# Tuning an antibody against a Rieske domain protein

The starting design is an antibody Fv whose heavy chain (HC) and light chain (LC) both rest against a Rieske domain-containing protein from Streptomycetaceae. Every structure and outcome here is computed, and none comes from measurement.

Target: MSPFRRERPPVCLGPLASLPEDVPTRVGTSPPVAILRHGDTVHVFEDRCPHAGAILSRGTLTNEHLTCPAHKATFEIATGRSLGPIPCRPLRTYKSWTENNLVYHSPSPRPTRKSNASPCPNQP

Starting design: VH: QVQLVQSGAEVKKPGASVKVSCKAFGYTFLIQELHWVRQAPGQGLEWVGWITPFLAKTNYAQKFQGRVTMTRDTSISTAYMELSRLRSDDTAVYYCAREMPSPGERDIWGQGTMVTVSS VL: DIQMTQSPSSVSASVGDRVTIACRASESISIALNWYQQRPGKAPQLLIYAADNLQSGVPSRFSGSGSGTDFTLTINSLQPEDFATYYCQQEFSDLWTFGGGTKLEIK

Computed backbone of the complex, before any changes:
């Protein structure tokens, strides 16, 4: 019998409705991430610029391209691809989705379904 | 329109606990970190910790670990900071603050809550 | 923990003067350095984020510079409303650490 690779469970980041459209929003996880809501999709990415460690959610967003406030390194948020002008490794992104108006992400090597999600905190 | 409104001044004896509240208005009180910062009379700013209201995840300064508890009630958009085993050097103004969530938006601070610990 | 050291602890200056305040981190914090202004009896307000970015509504006479461990706040042409205490603050480590503050007093 082959041992099953264990997936890390998804983490609930919060309600989709609490996120402004097209405004990167920092979440105090460890390590911190940012969420970008664009239409019906969400993107979750590391909230540190790969170049110099600046907080990316403090940067400028134009057409889903996020420009770091420090050295103007620019990233395509959907893919993490570095767009220059300064050479950087790609921005780390996380698998993310919405379900029942909640945002989830996982650093898991495989997709997970909602049955594996960490419970979101109860709302009164 | 966006504001944080804190509970009123408190006078406590050494060994007691205090619970300061911070009610948010004008924004969705869920995802953004809420910080607590104190300032003893005539002294500088001292970070106490933060809470993310939706996740209830907390992070405390080492100095306060074991004495501080940060909680919230999201149904009334209110955060709480409780400090136990008070001593005279806990006398300070306690602020709650939401950091700048994005460029073009301001950090928001509560008006402060004076906590006086005296025998 | 990252320690933040501000200097000077106080400075006396006249309206129109240029004032420079220094902040040093005990280890590199890249550009994760903010500056706050606190007027007497008021809560602090963010002036500068990410070392050199002015917060919305902050007058252009304020500027920040630095990276790594050494940072400065400069006020060109000091105005009466600039009479306050200034704090640097790091957020590199997911904790906040404030400098000891610099009280700016009118001569």
């Amino acid at each position: 019998m082959s041992p099953f690779r264990r997936e890390r469970p998804p983490v609930c980041l919060g309600p989709l409705a609490s996120l402004p459209e097209d405004v990167p929003t920092r979440v105090g996880t460890s390590p911190p991430v940012a969420i970008l809501r664009h239409g019906d999709t969400v993107h979750v990415f590391e909230d540190r610029c790969p170049h110099a460690g600046a907080i990316l959610s403090r940067g400028t967003l134009t057409n889903e391209h996020l420009t770091c406030p420090a050295h103007k390194a620019t990233f395509e948020i959907a893919t993490g691809r570095s767009l220059g002008p300064i050479p950087c490794r790609p921005l780390r992104t996380y698998k993310s989705w919405t379900e029942n108006n909640l945002v989830y992400h996982s650093p898991s090597p495989r997709p997970t379904r909602k049955s594996n999600a960490s419970p979101c905190p109860n709302q009164p | 329109q966006v504001q944080l409104v804190q509970s009123g001044a408190e006078v406590k004896k050494p060994g007691a606990s205090v619970k300061v509240s911070c009610k948010a208005f004008g924004y969705t009180f869920l995802i953004q970190e809420l910080h607590w910062v104190r300032q003893a009379p005539g002294q500088g700013l001292e970070w106490v910790g933060w809470i993310t209201p939706f996740l209830a995840k907390t992070n405390y300064a080492q100095k306060f670990q074991g004495r501080v508890t940060m909680t919230r009630d999201t149904s009334i958009s209110t955060a709480y900071m409780e400090l136990s085993r008070l001593r005279s050097d806990d006398t300070a103004v306690y602020y709650c603050a939401r950091e700048m969530p994005s460029p073009g938006e301001r950090d928001i601070w509560g008006q402060g809550t004076m906590v006086t610990v005296s025998s | 923990d990252i320690q933040m050291t501000q200097s000077p602890s106080s400075v006396s200056a006249s309206v129109g003067d240029r004032v420079t305040i220094a902040c040093r981190a005990s280890e590199s914090i890249s550009i994760a350095l903010n500056w706050y202004q606190q007027r007497p009896g008021k809560a602090p307000q963010l002036l500068i984020y990410a070392a050199d970015n002015l917060q919305s509504g902050v007058p252009s006479r304020f500027s920040g510079s630095g990276s790594g461990t050494d940072f400065t706040l400069t006020i060109n042409s000091l105005q009466p409303e600039d009479f306050a205490t200034y704090y640097c603050q790091q957020e590199f480590s997911d904790l906040w650490t404030f400098g000891g503050g610099t009280k700016l007093e009118i001569k």

Numbering runs sequentially along each chain, and residues without an HC or LC label belong to the target. CDR-H1 and CDR-H2 cover the Cys12 to Pro15 strand, Ser18, Leu19 and Gly28. HC Glu99 and LC Glu91 form salt bridges with Arg58, while the light chain also reaches Arg26, Arg48 and the loop around Ala54.

## 1. HC F54W

HC Phe54 lies along the strand from Cys12 to Pro15, so what does a larger ring do there? The mutant scores level with the start and is not kept. Its pose is uncertain, but another aromatic side chain appears to be tolerated.

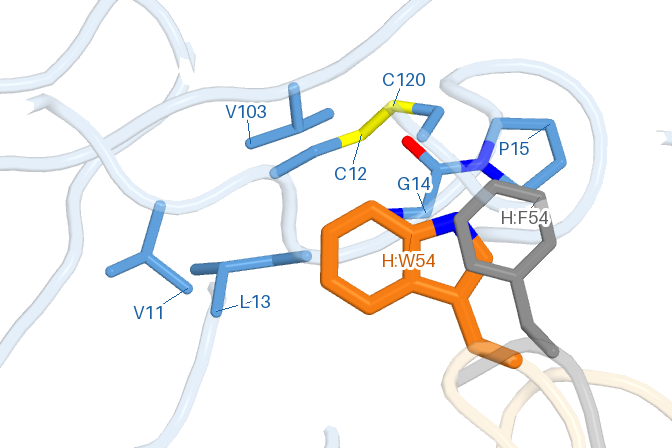
HC F54W laid onto the earlier pose near Cys12 to Pro15, with the old side chain gray, the new one orange and target residues blue. The close-ups each come from a single predicted structure, whose polar contacts are dashed; the text counts only contacts that most of the models share.

## 2. LC Y49E

LC Tyr49, in the framework, only grazes Arg58. How does a glutamate fare beside that positive charge? It ranks worse than the start. No reliable pose emerges, though Arg58 already has acidic partners and may have little use for another.

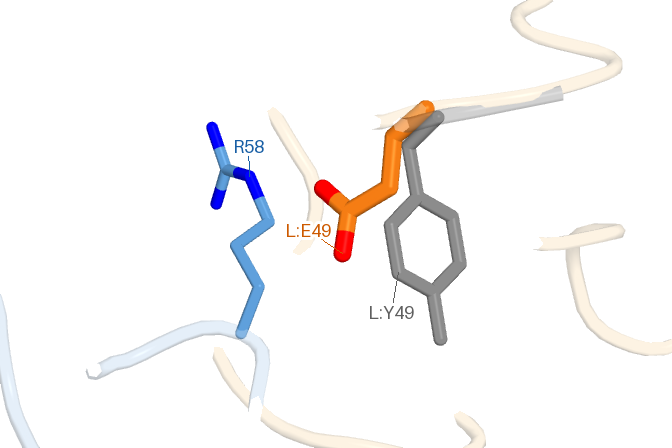
LC Y49E laid onto the earlier pose, with Arg58.

## 3. HC T52K and HC F54W

HC Thr52 sits against Gly28, and HC Phe54 against the Cys12 strand. What if they become lysine and tryptophan? The pair scores below the start, with no dependable pose. Since HC F54W alone made little difference, suspicion falls on the long, charged lysine, by itself or together with the larger ring.

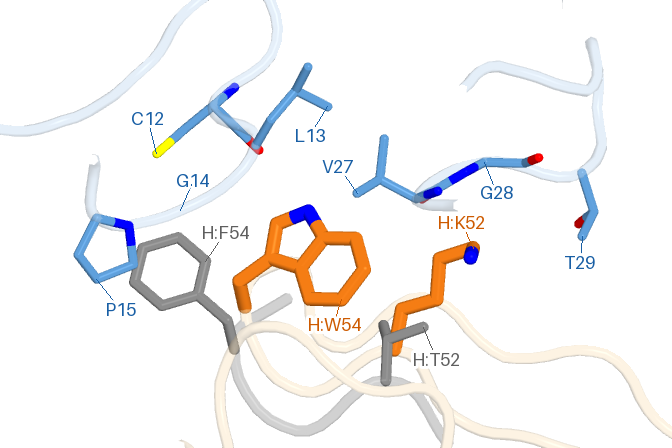
HC T52K and HC F54W, with Cys12 to Pro15 and Val27 to Thr29.

## 4. HC F54D and LC F92W

HC Phe54 covers the Cys12 strand, while the backbone of LC Phe92 hydrogen-bonds to Arg48. What follows from aspartate at the first site and tryptophan at the second? This mutant ranks worse than the start and cannot be placed with confidence. A charge against the largely nonpolar strand could be costly, but the comparison does not separate the mutations.

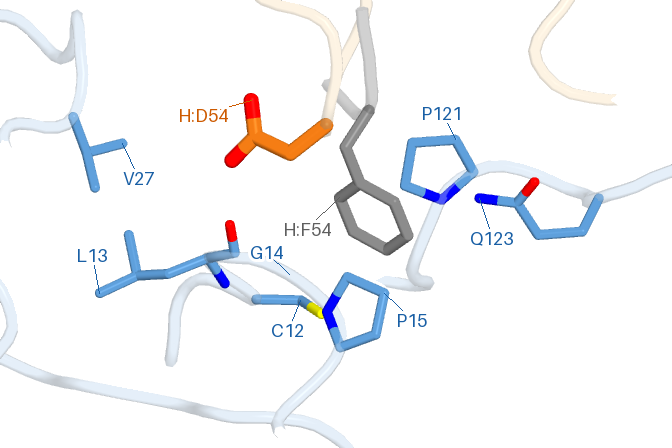
HC F54D laid onto the earlier pose, near Cys12 to Pro15 and Val27.

## 5. HC L30Q and HC I31W

HC Leu30 touches Pro15 and Ser18, and HC Ile31 touches Gly14, Ser18 and Leu19. How does this patch take glutamine and tryptophan? The result falls below the start, and the pose is unresolved. Tryptophan may be too bulky for the isoleucine's place, although either mutation could be responsible.

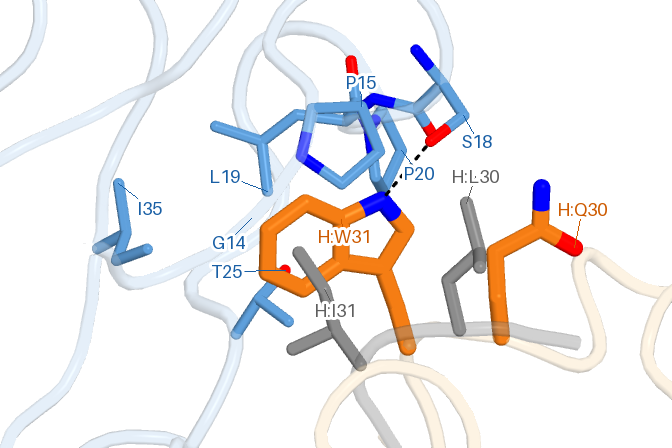
HC L30Q and HC I31W, near Gly14, Pro15, Ser18 and Leu19.

## 6. HC L30D

What if HC Leu30 alone changes, putting aspartate next to Pro15 and Ser18? The ranking hardly moves, so the start remains the best design so far. The new contacts are uncertain, but the leucine's hydrophobic packing seems dispensable.

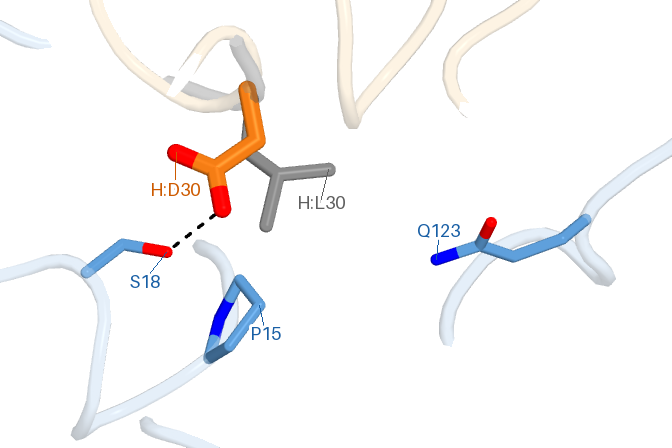
HC L30D, with Pro15, Ser18 and Gln123.

## 7. LC S30N

LC Ser30 hydrogen-bonds to the backbone of Ala52. What does asparagine, also polar but longer, do in its place? It scores below the start. Without a trustworthy pose the cause is a guess, but the bond may depend on serine's short reach.

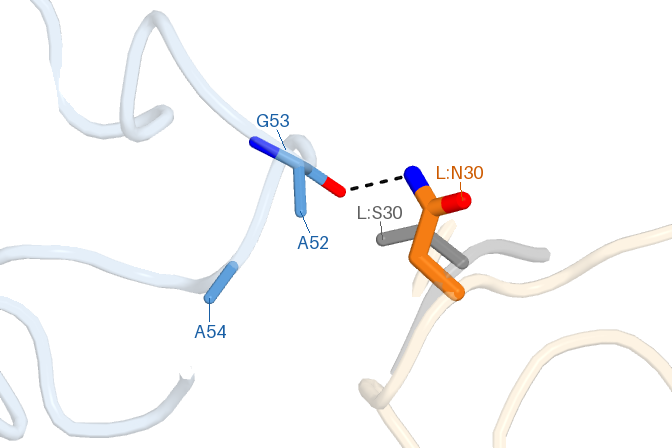
LC S30N, with Ala52, Gly53 and Ala54.

## 8. HC F29N

HC Phe29 makes no lasting contact with the target. Does changing it to asparagine matter? The mutant ranks better than the start and becomes the best design so far, so HC F29N is carried forward.

HC Asn29 only brushes Ser18, Pro20 and Thr25, but its neighbors' contacts change. The HC Leu30 backbone now hydrogen-bonds to Ser18, and HC Ile31 reaches Leu13 and Ile35. Meanwhile HC Thr28 stops packing against Ser18, HC Lys57 leaves Thr29, and LC Asp94 loses its salt bridge to Arg26. Removing the ring probably lets CDR-H1 settle differently, seating HC Ile31 among hydrophobic side chains.

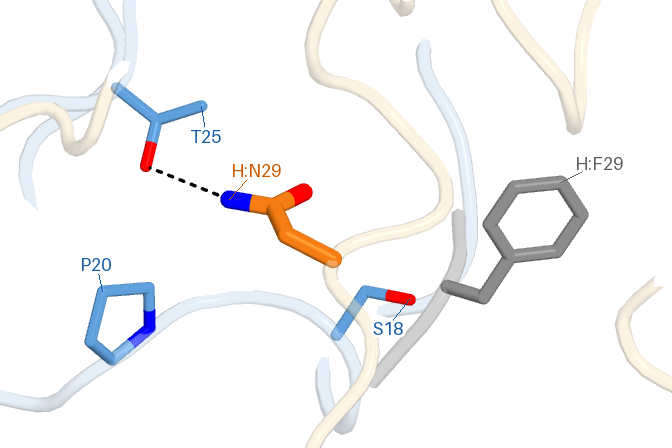
HC F29N with Ser18, Pro20 and Thr25, the old binder laid onto the new pose.

## 9. HC Y27L

In the best design so far, HC Tyr27 leans on Ser18 and hydrogen-bonds to the backbones of Ala17 and Ser18. What happens with leucine, which has no hydroxyl? The two designs rank about equally, and tyrosine stays.

HC Leu27 holds no steady contact, and HC Ile31 leaves Ser18. However, LC Tyr49 now packs against Arg58 and LC Ala50 against Pro69, which may offset the losses.

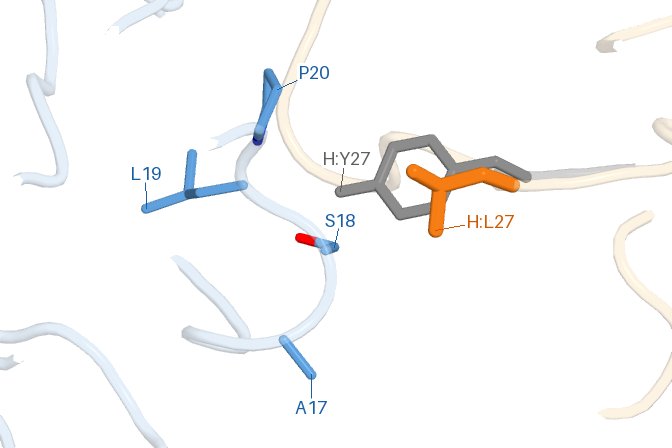
HC Y27L, with Ala17 to Pro20.

## 10. LC F92S

LC Phe92 rests against Arg48 and bonds to it through its backbone. How does a small serine compare? It scores about the same as the best design so far and is not adopted. The serine has no stable partner, HC Ile31 loses Ser18 and LC Ile31 loses Pro69, so these contacts appear to carry little weight.

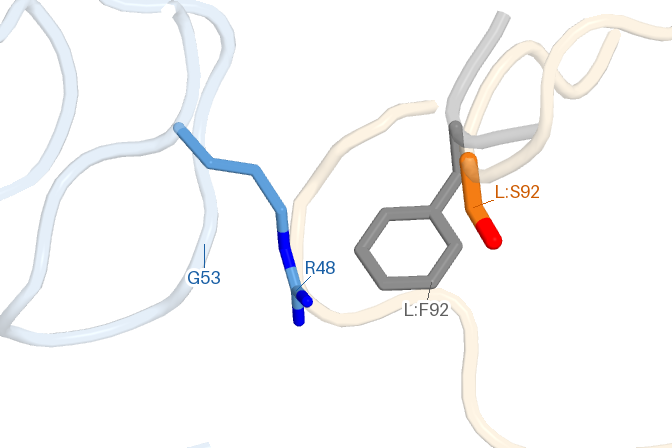
LC F92S, with Arg48 and Gly53.

## 11. HC F54D

HC Phe54 still covers Cys12 to Pro15. What does aspartate do as the only new mutation? The mutant ranks far worse than the best design so far and has no convincing pose. With tryptophan tolerated earlier, the likely lesson is that this strand suits a broad aromatic face. A short carboxylate covers less of it and is costly to strip of water.

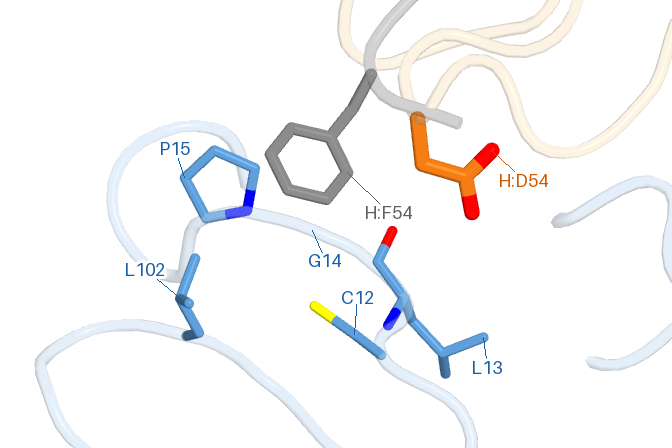
HC F54D laid onto the earlier pose, with Cys12 to Pro15 and Leu102.

## 12. HC L30S

HC Leu30 touches Pro15, and its backbone bonds to Ser18. Where does serine leave the design? Roughly level with the best design so far, which keeps its leucine. HC Ser30 gives up Pro15 but hydrogen-bonds to Ser18. As with aspartate, the result suggests a permissive position.

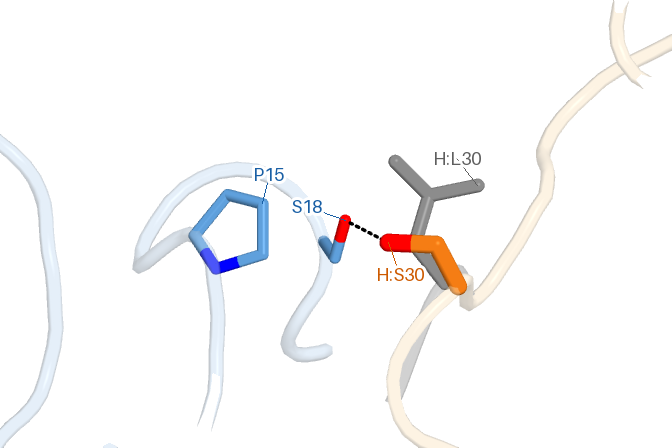
HC L30S, with Pro15 and Ser18.

## 13. HC M100T and LC A32S

HC Met100 now only skims Arg58, and LC Ala32 has no regular contact with the target. What comes of giving each a small hydroxyl side chain? The mutant scores far above the best design so far and replaces it, carrying both mutations forward.

The HC Thr100 backbone hydrogen-bonds to Arg58, LC Ser32 lightly touches Ala54 and Ile55, and LC Asp94 regains its salt bridge to Arg26. Branched threonine may steady CDR-H3 beside Arg58, and serine may adjust how the light chain sits, but neither can be credited alone.

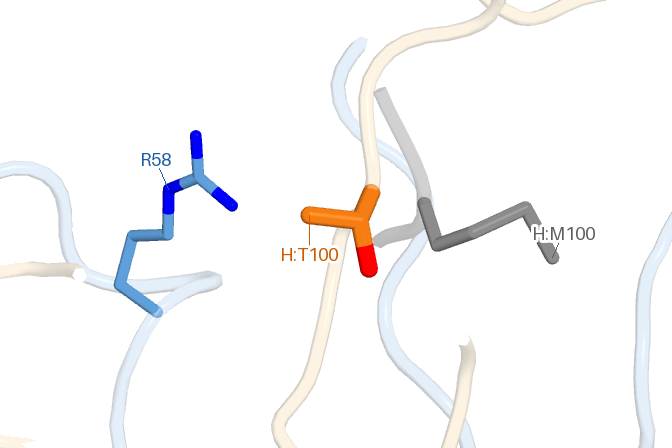
HC M100T, with Arg58.

## 14. HC E33A

HC Glu33 lies against Gly28 and hydrogen-bonds to its backbone. What is the effect of trimming it to alanine? This mutant ranks better than the best design so far, and the mutation is kept.

HC Ala33 makes no consistent contact, and HC Ile31 loses Ser18. In exchange, HC Phe54 reaches Leu102, HC Thr100 packs against Arg58, and HC Ser102 bonds to the Ser57 backbone. Perhaps holding a charge against the target cost more than its hydrogen bond returned, and alanine lets the surrounding loops move closer.

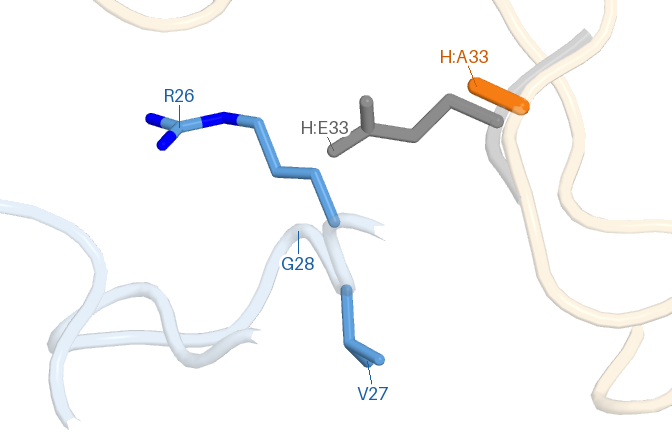
HC E33A, with Arg26, Val27 and Gly28.

## The final design and what the target wants

The best design overall combines HC F29N, HC E33A, HC M100T and LC A32S. It ranks far better than the start, and its interface is predicted with confidence.

Final design: VH: QVQLVQSGAEVKKPGASVKVSCKAFGYTNLIQALHWVRQAPGQGLEWVGWITPFLAKTNYAQKFQGRVTMTRDTSISTAYMELSRLRSDDTAVYYCARETPSPGERDIWGQGTMVTVSS VL: DIQMTQSPSSVSASVGDRVTIACRASESISISLNWYQQRPGKAPQLLIYAADNLQSGVPSRFSGSGSGTDFTLTINSLQPEDFATYYCQQEFSDLWTFGGGTKLEIK

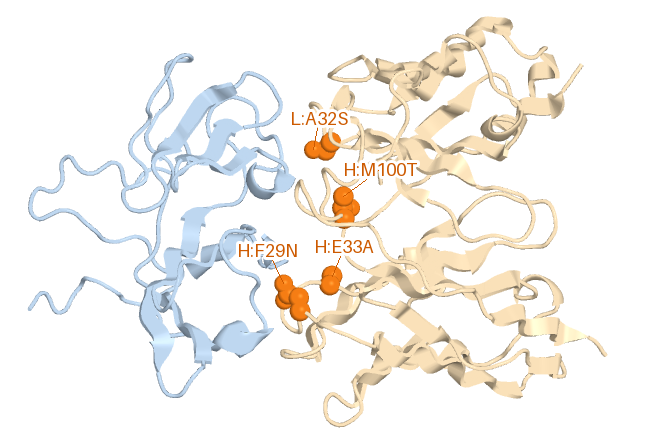
The whole final complex, with the target pale blue, the binder pale orange and side chains that differ from the start as orange spheres.

The predictions favor a hydrophobic patch paired with a charged one. An aromatic ring at HC 54 covers Cys12 to Pro15 and Leu102, while HC Ile31 nestles among Leu13, Leu19, Val27 and Ile35. Acidic HC Glu99 and LC Glu91 pair with Arg58, and LC Asp94 with Arg26 and Arg48, although these acids were never varied.

Around them, the predictions favor modest side chains: asparagine at HC 29, which ends up hydrogen-bonded to Thr25, alanine at HC 33, and threonine at HC 100 together with serine at LC 32. HC 27, HC 30 and LC 92 tolerate the single mutations tried.

Above all, the predictions argue against aspartate at HC 54. They also disfavor glutamate at LC 49 and asparagine at LC 30. Lysine at HC 52 and tryptophan at HC 31 look risky, though each appears only in a double mutant.